Nanobody substitutions against a bacterial acyl-ACP thioesterase

The starting design is a 113-residue nanobody that meets its target, a bacterial acyl-ACP thioesterase, with all three CDR loops and one face of its framework. All structures and binding outcomes here come from prediction rather than measurement.

Target sequence: MFYQEDYRPRLADYDRRGRLSYEAILQILETAGSHHSDTVNDSVIAGSQSGIAWILADWHVRIQKRPESGDELHIATWVRGKARAGAILRGFLVTDKSGNEMLRAEARTALYDTERGRPTRISEALFAAYGPEDEAVFEEGAVRLRPQEHYRRAMPLILRRSDIDYNNHVHNTRYMGFALEALPPEAYERDELKELCIAYLKPVKAGDAVTLKYSPVENTHAVAVFAGATPCALMEFA

Starting nanobody: QVQLQESGGGLVQAGGSLRLSCAASGNTSSVHLMGWYRQAPGKEREFVAAISRSGSIDYADSVKGRFTISRDNAKNTVYLQMNSLKPEDTAVYYCASLVNRYWGQGTQVTVSS

Modelled complex:
């Protein structure tokens, strides 16, 4: 089933230039996916309280046209299919009122048994309830991110209390904001990222010694979030 | 490549009906979510209706209850049945393959008062 909704961005969704922030893009897409889950009685909140949780594994976002002040968004999302280790692929398309593409995305999520501490498979009944649509967002297949052997720069990141969710972990949407802090000033000020790839490897917890590492890689910006020596998130932007 | 060809436009009096067709040809394995947009003179193009290959449907509020979208997957054709037409429905109607971004050339619908 294609789940569809309209969204009028809130004032807080815009950056200082009146453009939809990269963090807001991820939040809006995640929220649309959550609304779809509600329509099939797969509430994220109820699931997390019963020992079953959806874990976001990665994003691939491609921005054709950055949404600006005054734009109203039309969001389509669908479960596309299954991936390895019980993961689910979800597609997204965002258009303006005229049907012009603004951005597209694919997310990979996994169902996690919190009681046993391991991934679990979605039931065939729940998967069927989503009404999967075999429509790919990207032709080039899954993007796999690897840590760089060397990073040009590293900086400590001091976590704020507001970065931590109720599970004592950094909220998934915060990593994009951390990555923006790691960008070279001219890349940050240009504000022209068109391709966002994010992989969530391990949660960062309150009290972890966090380091942002940055390197340019050809035409991309590679950012990694480390807790000690452990890579927790990998991000590549172009 | 996919080509989309609209047909069924024309002149009709208010309260009348028209049926639009959109035939997809070429590499049609990629046309899953299809829909209709319209553009009235001096206005921006706007969403009308969408239908997926599996039969999921969405309508703009302005056409709910008056327009019906349907699909024949064997013919790769999408239909728009337009009933109780109003002068405000006057526009060029475009067929689209939404995810793969193919657009038809448009068909004129004119509703006289």
């Amino acid at each position: 089933m294609f789940y569809q909704e309209d969204y009028r961005p809130r004032l807080a969704d815009y950056d200082r230039r009146g453009r939809l922030s990269y963090e807001a893009i991820l939040q809006i897409l995640e929220t649309a996916g959550s609304h779809h889950s509600d329509t099939v009685n797969d509430s994220v909140i109820a699931g997390s309280q019963s020992g079953i949780a959806w874990i976001l594994a990665d994003w691939h976002v491609r921005i054709q046209k950055r949404p600006e002040s005054g734009d109203e968004l039309h969001i389509a999302t669908w479960v596309r299919g299954k991936a390895r280790a019980g993961a689910i692929l979800r597609g997204f398309l965002v258009t303006d009122k005229s049907g012009n593409e603004m951005l597209r995305a694919e997310a990979r999520t996994a169902l996690y048994d919190t009681e046993r501490g391991r991934p679990t498979r979605i039931s065939e009944a729940l998967f069927a309830a989503y009404g999967p649509e075999d429509e790919a967002v990207f032709e080039e297949g899954a993007v796999r991110l690897r840590p760089q052997e060397h990073y040009r720069r590293a900086m400590p990141l001091i976590l704020r209390r507001s970065d931590i969710d109720y599970n004592n972990h950094v909220h998934n949407t915060r990593y994009m904001g951390f990555a923006l802090e790691a960008l070279p000033p001219e890349a940050y000020e240009r504000d022209e990222l068109k391709e966002l790839c994010i992989a969530y490897l391990k949660p960062v917890k309150a009290g972890d010694a966090v380091t942002l590492k940055y390197s340019p890689v050809e035409n991309t910006h590679a950012v990694a979030v480390f807790a000690g020596a452990t890579p927790c998130a990998l991000m590549e932007f172009a | 490549q996919v080509q989309l060809q609209e047909s069924g436009g024309g002149l009709v009096q208010a309260g009348g009906s028209l049926r639009l067709s959109c035939a997809a040809s070429g590499n049609t394995s990629s046309v899953h979510l299809m829909g209709w947009y319209r553009q009235a003179p001096g206005k921006e193009r706007e969403f009308v209706a969408a239908i997926s290959r599996s039969g999921s449907i969405d309508y703009a509020d302005s056409v709910k209850g008056r327009f019906t979208i349907s699909r024949d997957n064997a013919k790769n054709t999408v239909y728009l049945q337009m009933n109780s037409l109003k002068p405000e429905d006057t526009a060029v109607y475009y067929c689209a393959s939404l995810v793969n971004r193919y657009w038809g050339q448009g068909t004129q619908v004119t509703v006289s008062s």

Numbering is sequential along each chain and follows no antibody scheme. The binder's CDR1 and CDR2 lie against the target's N-terminal Phe2 and Gln4 and its acidic Glu133 and Glu135. In CDR3, Val99 rests on the target's Trp78 and Glu135, while the framework holds the target loop from Lys97 to Asn100. Each round modifies the parent sequence, meaning the best design so far.

Round 1 puts isoleucine in place of Leu98 in CDR3, after which the binder is predicted to hold the target more tightly than the parent does. Both side chains only graze the target's Leu93, so the contacts do not explain the gain. Branching closer to the backbone may help shape the loop. Ile98 joins the parent sequence.

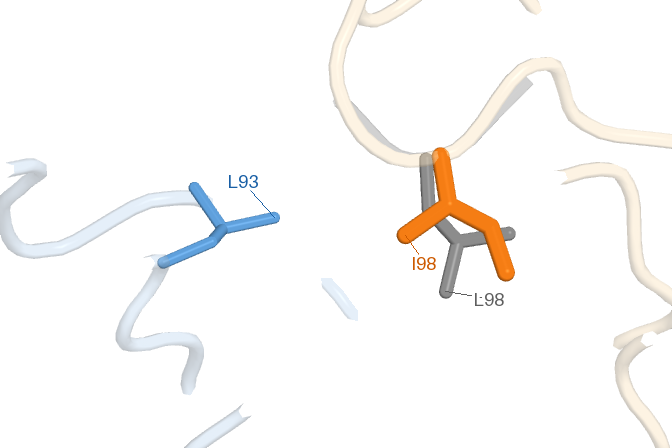
Isoleucine in place of Leu98 beside target Leu93, with the old side chain gray, the new one orange and target residues blue. Dashes in these pictures mark polar contacts in a single prediction; some don't hold up in repeat predictions, and the text doesn't count them.

Round 2 puts serine in place of both Ile98 and Arg101, which, per the model, probably impairs recognition. Arg101 had formed a salt bridge with the target's Glu101 and a hydrogen bond to its Gly99 backbone. The serines merely brush target Glu135 and Arg104, respectively, and the binder's Leu33 loses its backbone hydrogen bond to Glu135. Either substitution could be responsible, and neither is kept.

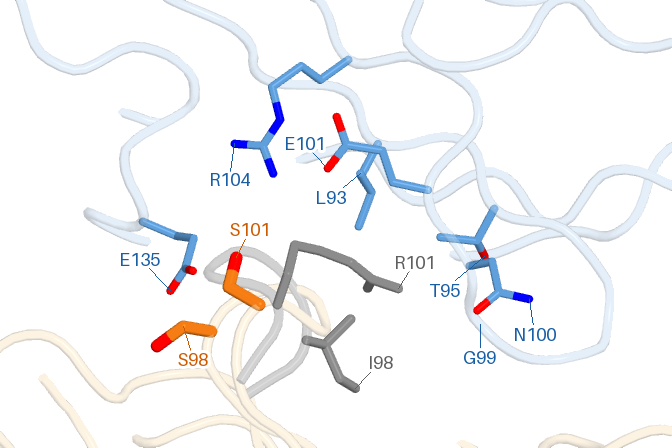
Serine in place of Ile98 and Arg101, with target Leu93, Gly99, Glu101, Arg104 and Glu135.

Round 3 tries tyrosine in place of Asp58 in CDR2, and the modelled complex binds less tightly than the parent's. Aspartate lay against the target's Gln4, whereas tyrosine leans on target Phe2 and hydrogen bonds to its backbone. That aromatic pairing looks reasonable, so the contacts leave the decline unexplained. The parent keeps Asp58.

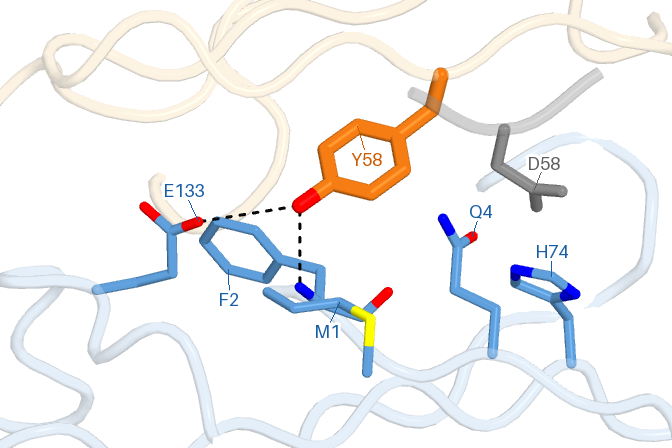
Tyrosine in place of Asp58, near target Phe2 and Gln4.

In round 4, with phenylalanine in place of Ile98, the binder is expected to bind worse. The ring still only skims the target's Leu93. Binder Trp103 gains contact with target Gly99, but Leu33 loses its backbone bond to target Glu135. The added bulk may shift the neighboring loops without finding a pocket to fill, and Ile98 stays.

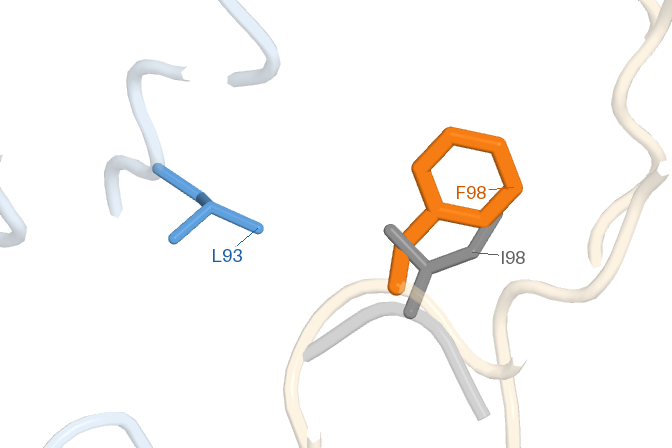
Phenylalanine in place of Ile98, next to target Leu93.

Round 5 combines lysine in place of Ser52 with serine in place of Val99, and the predicted effect is a sharp reduction in binding. No reliable docking emerges. In the parent, Ser52 touches the target's Phe2 and hydrogen bonds to its Glu133, while Val99 covers its Trp78. Lysine may be too long for the first site, or serine too polar for the second. Both are dropped.

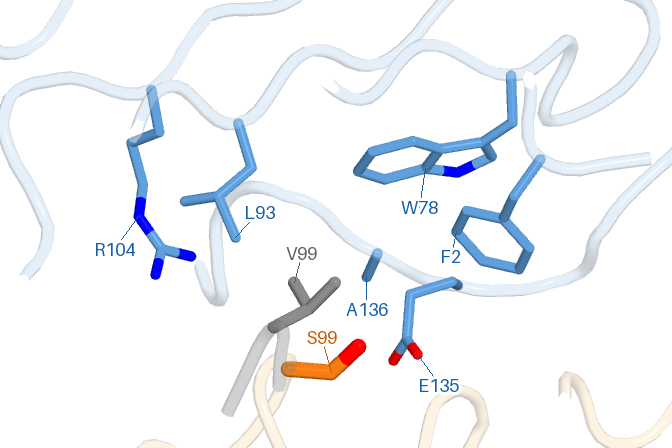
Serine in place of Val99, with the variant laid onto the earlier pose near target Trp78, Arg104 and Glu135.

After round 6 puts asparagine in place of Asp58, the binder is predicted to grip more loosely than the parent. The amide lies against the target's Gln4 just as the acid did. The charge is gone, but no change in contacts accounts for the result. The parent is unchanged.

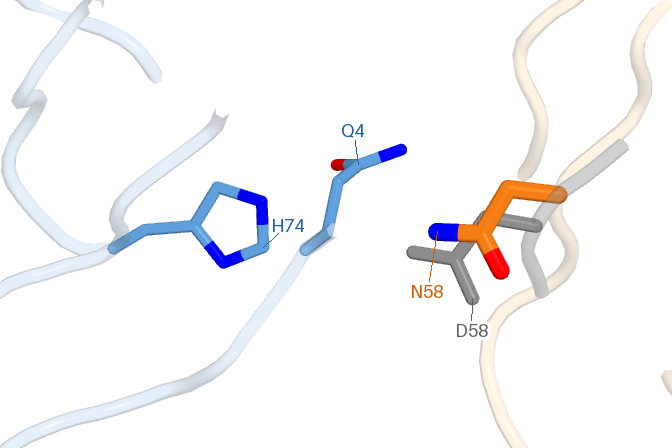
Asparagine in place of Asp58, with target Gln4 and His74.

Round 7 introduces leucine in place of Arg101, and the model suggests poorer recognition. Leucine still touches the target's Glu101 but can form neither the salt bridge nor the hydrogen bond to target Gly99. Binder Val99 gains contact with target Leu93, while Leu33 loses its backbone bond to Glu135. A hydrophobic group seems poorly suited to this polar patch, and it is not retained.

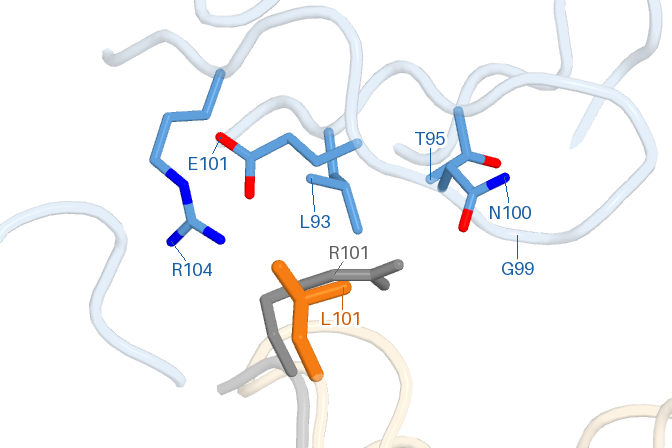
Leucine in place of Arg101, facing target Gly99, Glu101 and Arg104.

Round 8 pairs tyrosine in place of Leu33 with glutamate in place of Val99, giving a complex computed to bind far less tightly. The model cannot place this binder with confidence. Tyrosine could crowd the target's Phe2, which Leu33 had rested on, and glutamate would bring negative charge up to target Trp78 and Glu135. Their effects cannot be separated, and both are discarded.

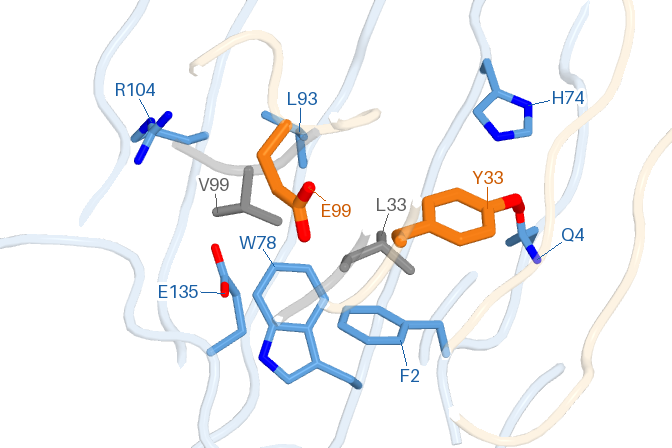
Tyrosine in place of Leu33 and glutamate in place of Val99, with target Phe2, Trp78 and Glu135.

In round 9, with tyrosine in place of Ser52 and arginine in place of Ser56, the binder is expected to bind much worse. Again there is no trustworthy pose. Both serines had hydrogen bonded to the target's Glu133, with Ser52 against its Phe2 and Ser56 against its Met1. Although arginine complements an acid, there may be too little room for one or both large replacements. The serines stay.

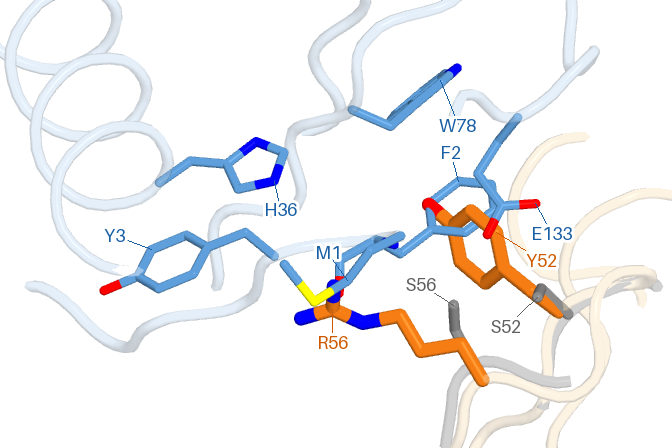
Tyrosine in place of Ser52 and arginine in place of Ser56, with the variant laid onto the earlier pose near target Met1, Phe2 and Glu133.

Round 10 places glycine in place of His32 in CDR1, and the predicted effect is to improve binding. Histidine lay against the target's Asp134 and Glu135, whereas glycine hydrogen bonds to Glu135 through its backbone. The binder's Asn100 also gains a bond to Glu135, although its Arg101 now sits near the like-charged target Arg104. Removing the side chain may let the loops settle around the glutamate. Gly32 is carried forward.

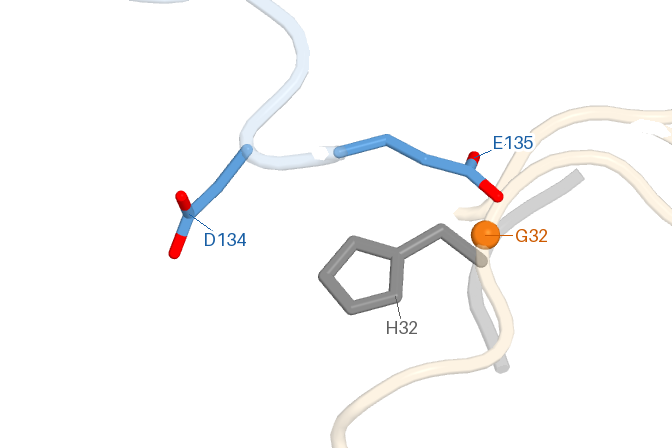
Glycine in place of His32, beside target Asp134 and Glu135.

Round 11 brings tyrosine in place of Asp58 together with histidine in place of Asn100, after which the modelled hold is tighter than the parent's. Tyr58 again leaves the target's Gln4 to lie on Phe2 and bond to its backbone. His100 gives up asparagine's hydrogen bond and lightly touches target Glu135 and Ala136, while binder Val99 reaches target Val137. Tyrosine alone fared worse in round 3, so the difference may lie in His100, the presence of Gly32, or the combination. Both substitutions enter the parent sequence.

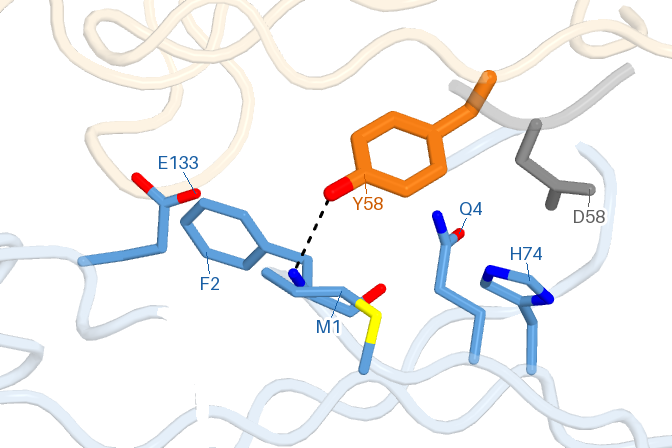
Tyrosine in place of Asp58, shown with target Phe2, Gln4 and Glu133.

Round 12 tests alanine in place of Gly32, which the model indicates greatly impairs recognition. Glycine only grazes the target's Glu135 in the current parent, while alanine presses against it and forms a backbone hydrogen bond. Binder His100 gains bonds to target Glu135 and Ala136, but Val99 loses target Val137. These contacts hardly explain so large a drop, and the loop may need a backbone shape that glycine adopts more easily. Gly32 remains.

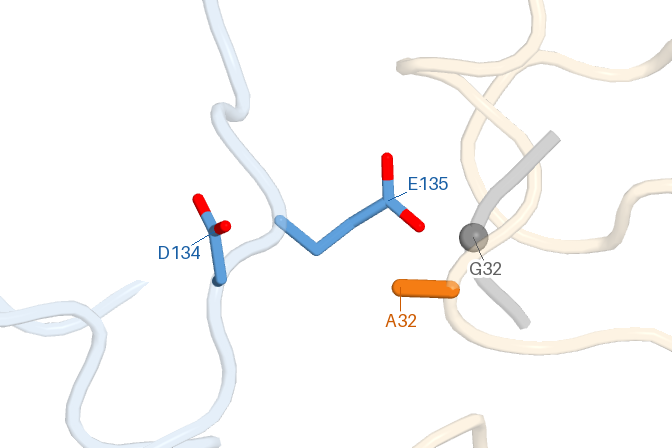
Alanine in place of Gly32, beside target Asp134 and Glu135.

Round 13 puts glycine in place of Arg101, and the complex is predicted to bind more tightly than the parent's. Glycine makes no lasting target contact, giving up the salt bridge to target Glu101 and the bond to Gly99, but it also removes a positive charge from beside target Arg104. Binder His100 gains a hydrogen bond to Glu135, and Val99 loses target Val137. Leucine and serine also removed the charge, in earlier parents and without benefit, so glycine's flexibility or the changed surroundings may matter. Gly101 is adopted.

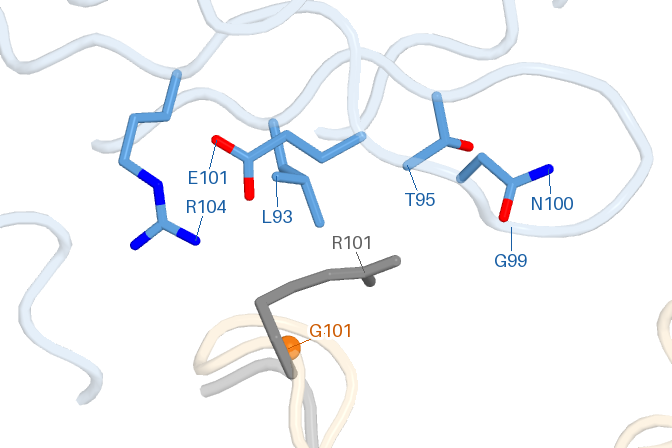
Glycine in place of Arg101, with target Gly99, Glu101 and Arg104.

In round 14, with phenylalanine in place of Val99, the expected binding is far weaker. The ring keeps valine's contacts with the target's Trp78, Glu135 and Arg104 and also reaches Phe2 and Leu93, but the binder's His100 loses its bond to Glu135. The site appears to suit a compact hydrophobic residue, with a ring perhaps pushing the loop out of position. Val99 is retained.

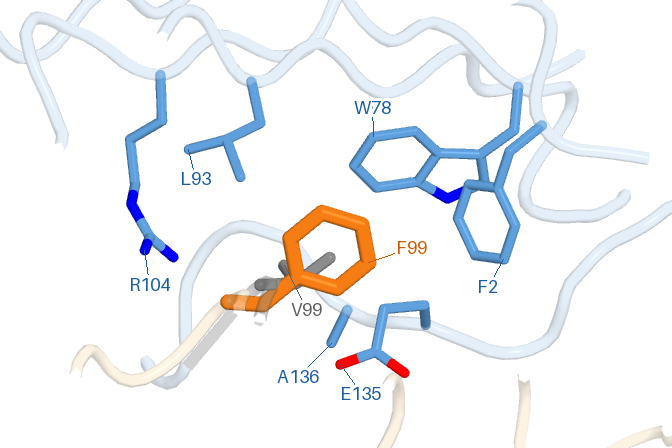
Phenylalanine in place of Val99, among target Phe2, Trp78, Leu93, Arg104 and Glu135.

Round 15 combines isoleucine in place of Leu33 with alanine in place of Ile98, and the computed effect is a large loss of binding. Ile33 preserves the contact with target Phe2 and the backbone bond to Glu135, and now also rests against that glutamate. Ala98 just skims target Leu93 and Arg104. The interface offers no clear cause, though either substitution might disturb the binder's own packing. Neither is kept.

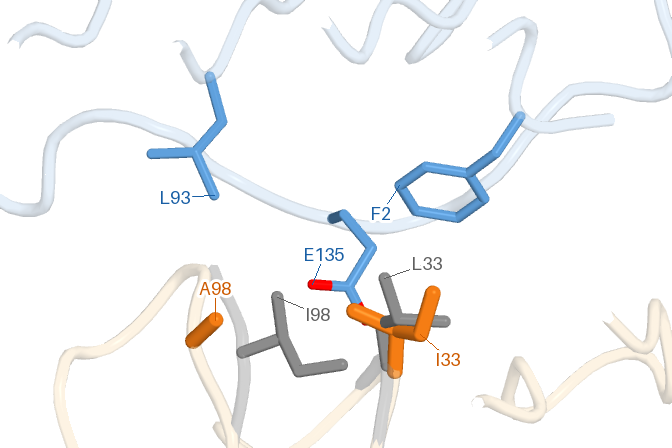
Isoleucine in place of Leu33 and alanine in place of Ile98, with target Phe2, Leu93 and Glu135.

After round 16 puts arginine in place of Tyr58, the binder is predicted to hold on far more loosely. Arginine leaves the target's Phe2 for Gln4 and His74, hydrogen bonding to the histidine and forming a salt bridge with Asp6. Binder Gly32 and Phe47 gain backbone bonds, but Leu33 and Ser52 lose their bonds to target Glu135 and Glu133. The new attractions seem to draw the binder into a poorer position. Tyr58 stays.

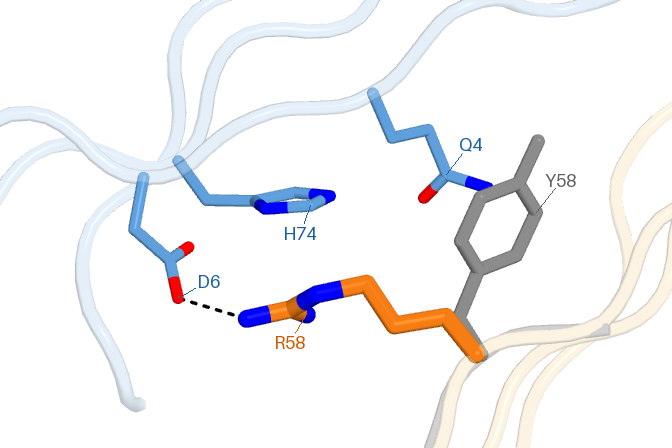
Arginine in place of Tyr58, with the old binder laid onto the new pose near target Gln4, Asp6 and His74.

The best design overall comes from round 13 and carries Gly32, Tyr58, Ile98, His100 and Gly101. It is predicted to bind far better than the start, with a confidently modelled interface.

Final nanobody: QVQLQESGGGLVQAGGSLRLSCAASGNTSSVGLMGWYRQAPGKEREFVAAISRSGSIYYADSVKGRFTISRDNAKNTVYLQMNSLKPEDTAVYYCASIVHGYWGQGTQVTVSS

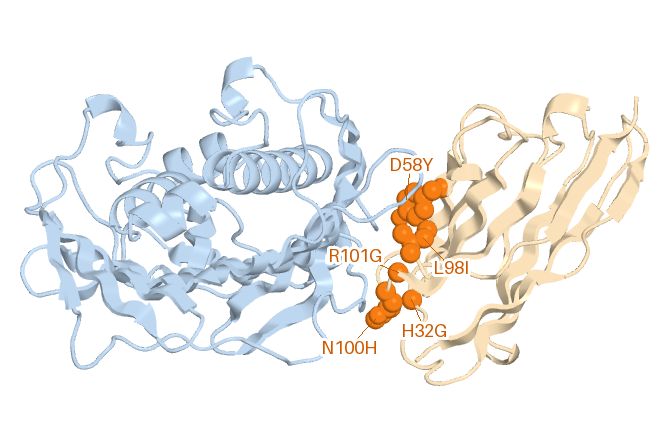
The whole final complex, with the target pale blue, the binder pale orange and side chains that differ from the start as orange spheres.

Against this target, the predictions favor a compact hydrophobic center, with binder Val99 on target Trp78 and Leu33 on target Phe2. Tyr58 also covers Phe2, though it is favored only in the company of Gly32 and His100. The target's acidic loop takes hydrogen bonds: Glu133 from the binder's small Ser52, Ser54 and Ser56, the Asp134 backbone from Arg53, and Glu135 from His100 and the Leu33 backbone. Framework residues Tyr37, Glu44, Arg45 and Trp103, never varied here, hold the target's Lys97 to Asn100 loop.

The predictions also favor glycine at binder positions 32 and 101 and isoleucine at 98, probably for loop shape, since these residues have little contact with the target. They disfavor phenylalanine at 98 or 99, even alanine at 32, leucine at 101 and arginine at 58. Polar residues at 99 and large ones at 33, 52 or 56 are suspect, though tested only in pairs. Added contacts alone are a poor guide, especially when the existing hydrogen bonds to the target's Glu133 and Glu135 are lost.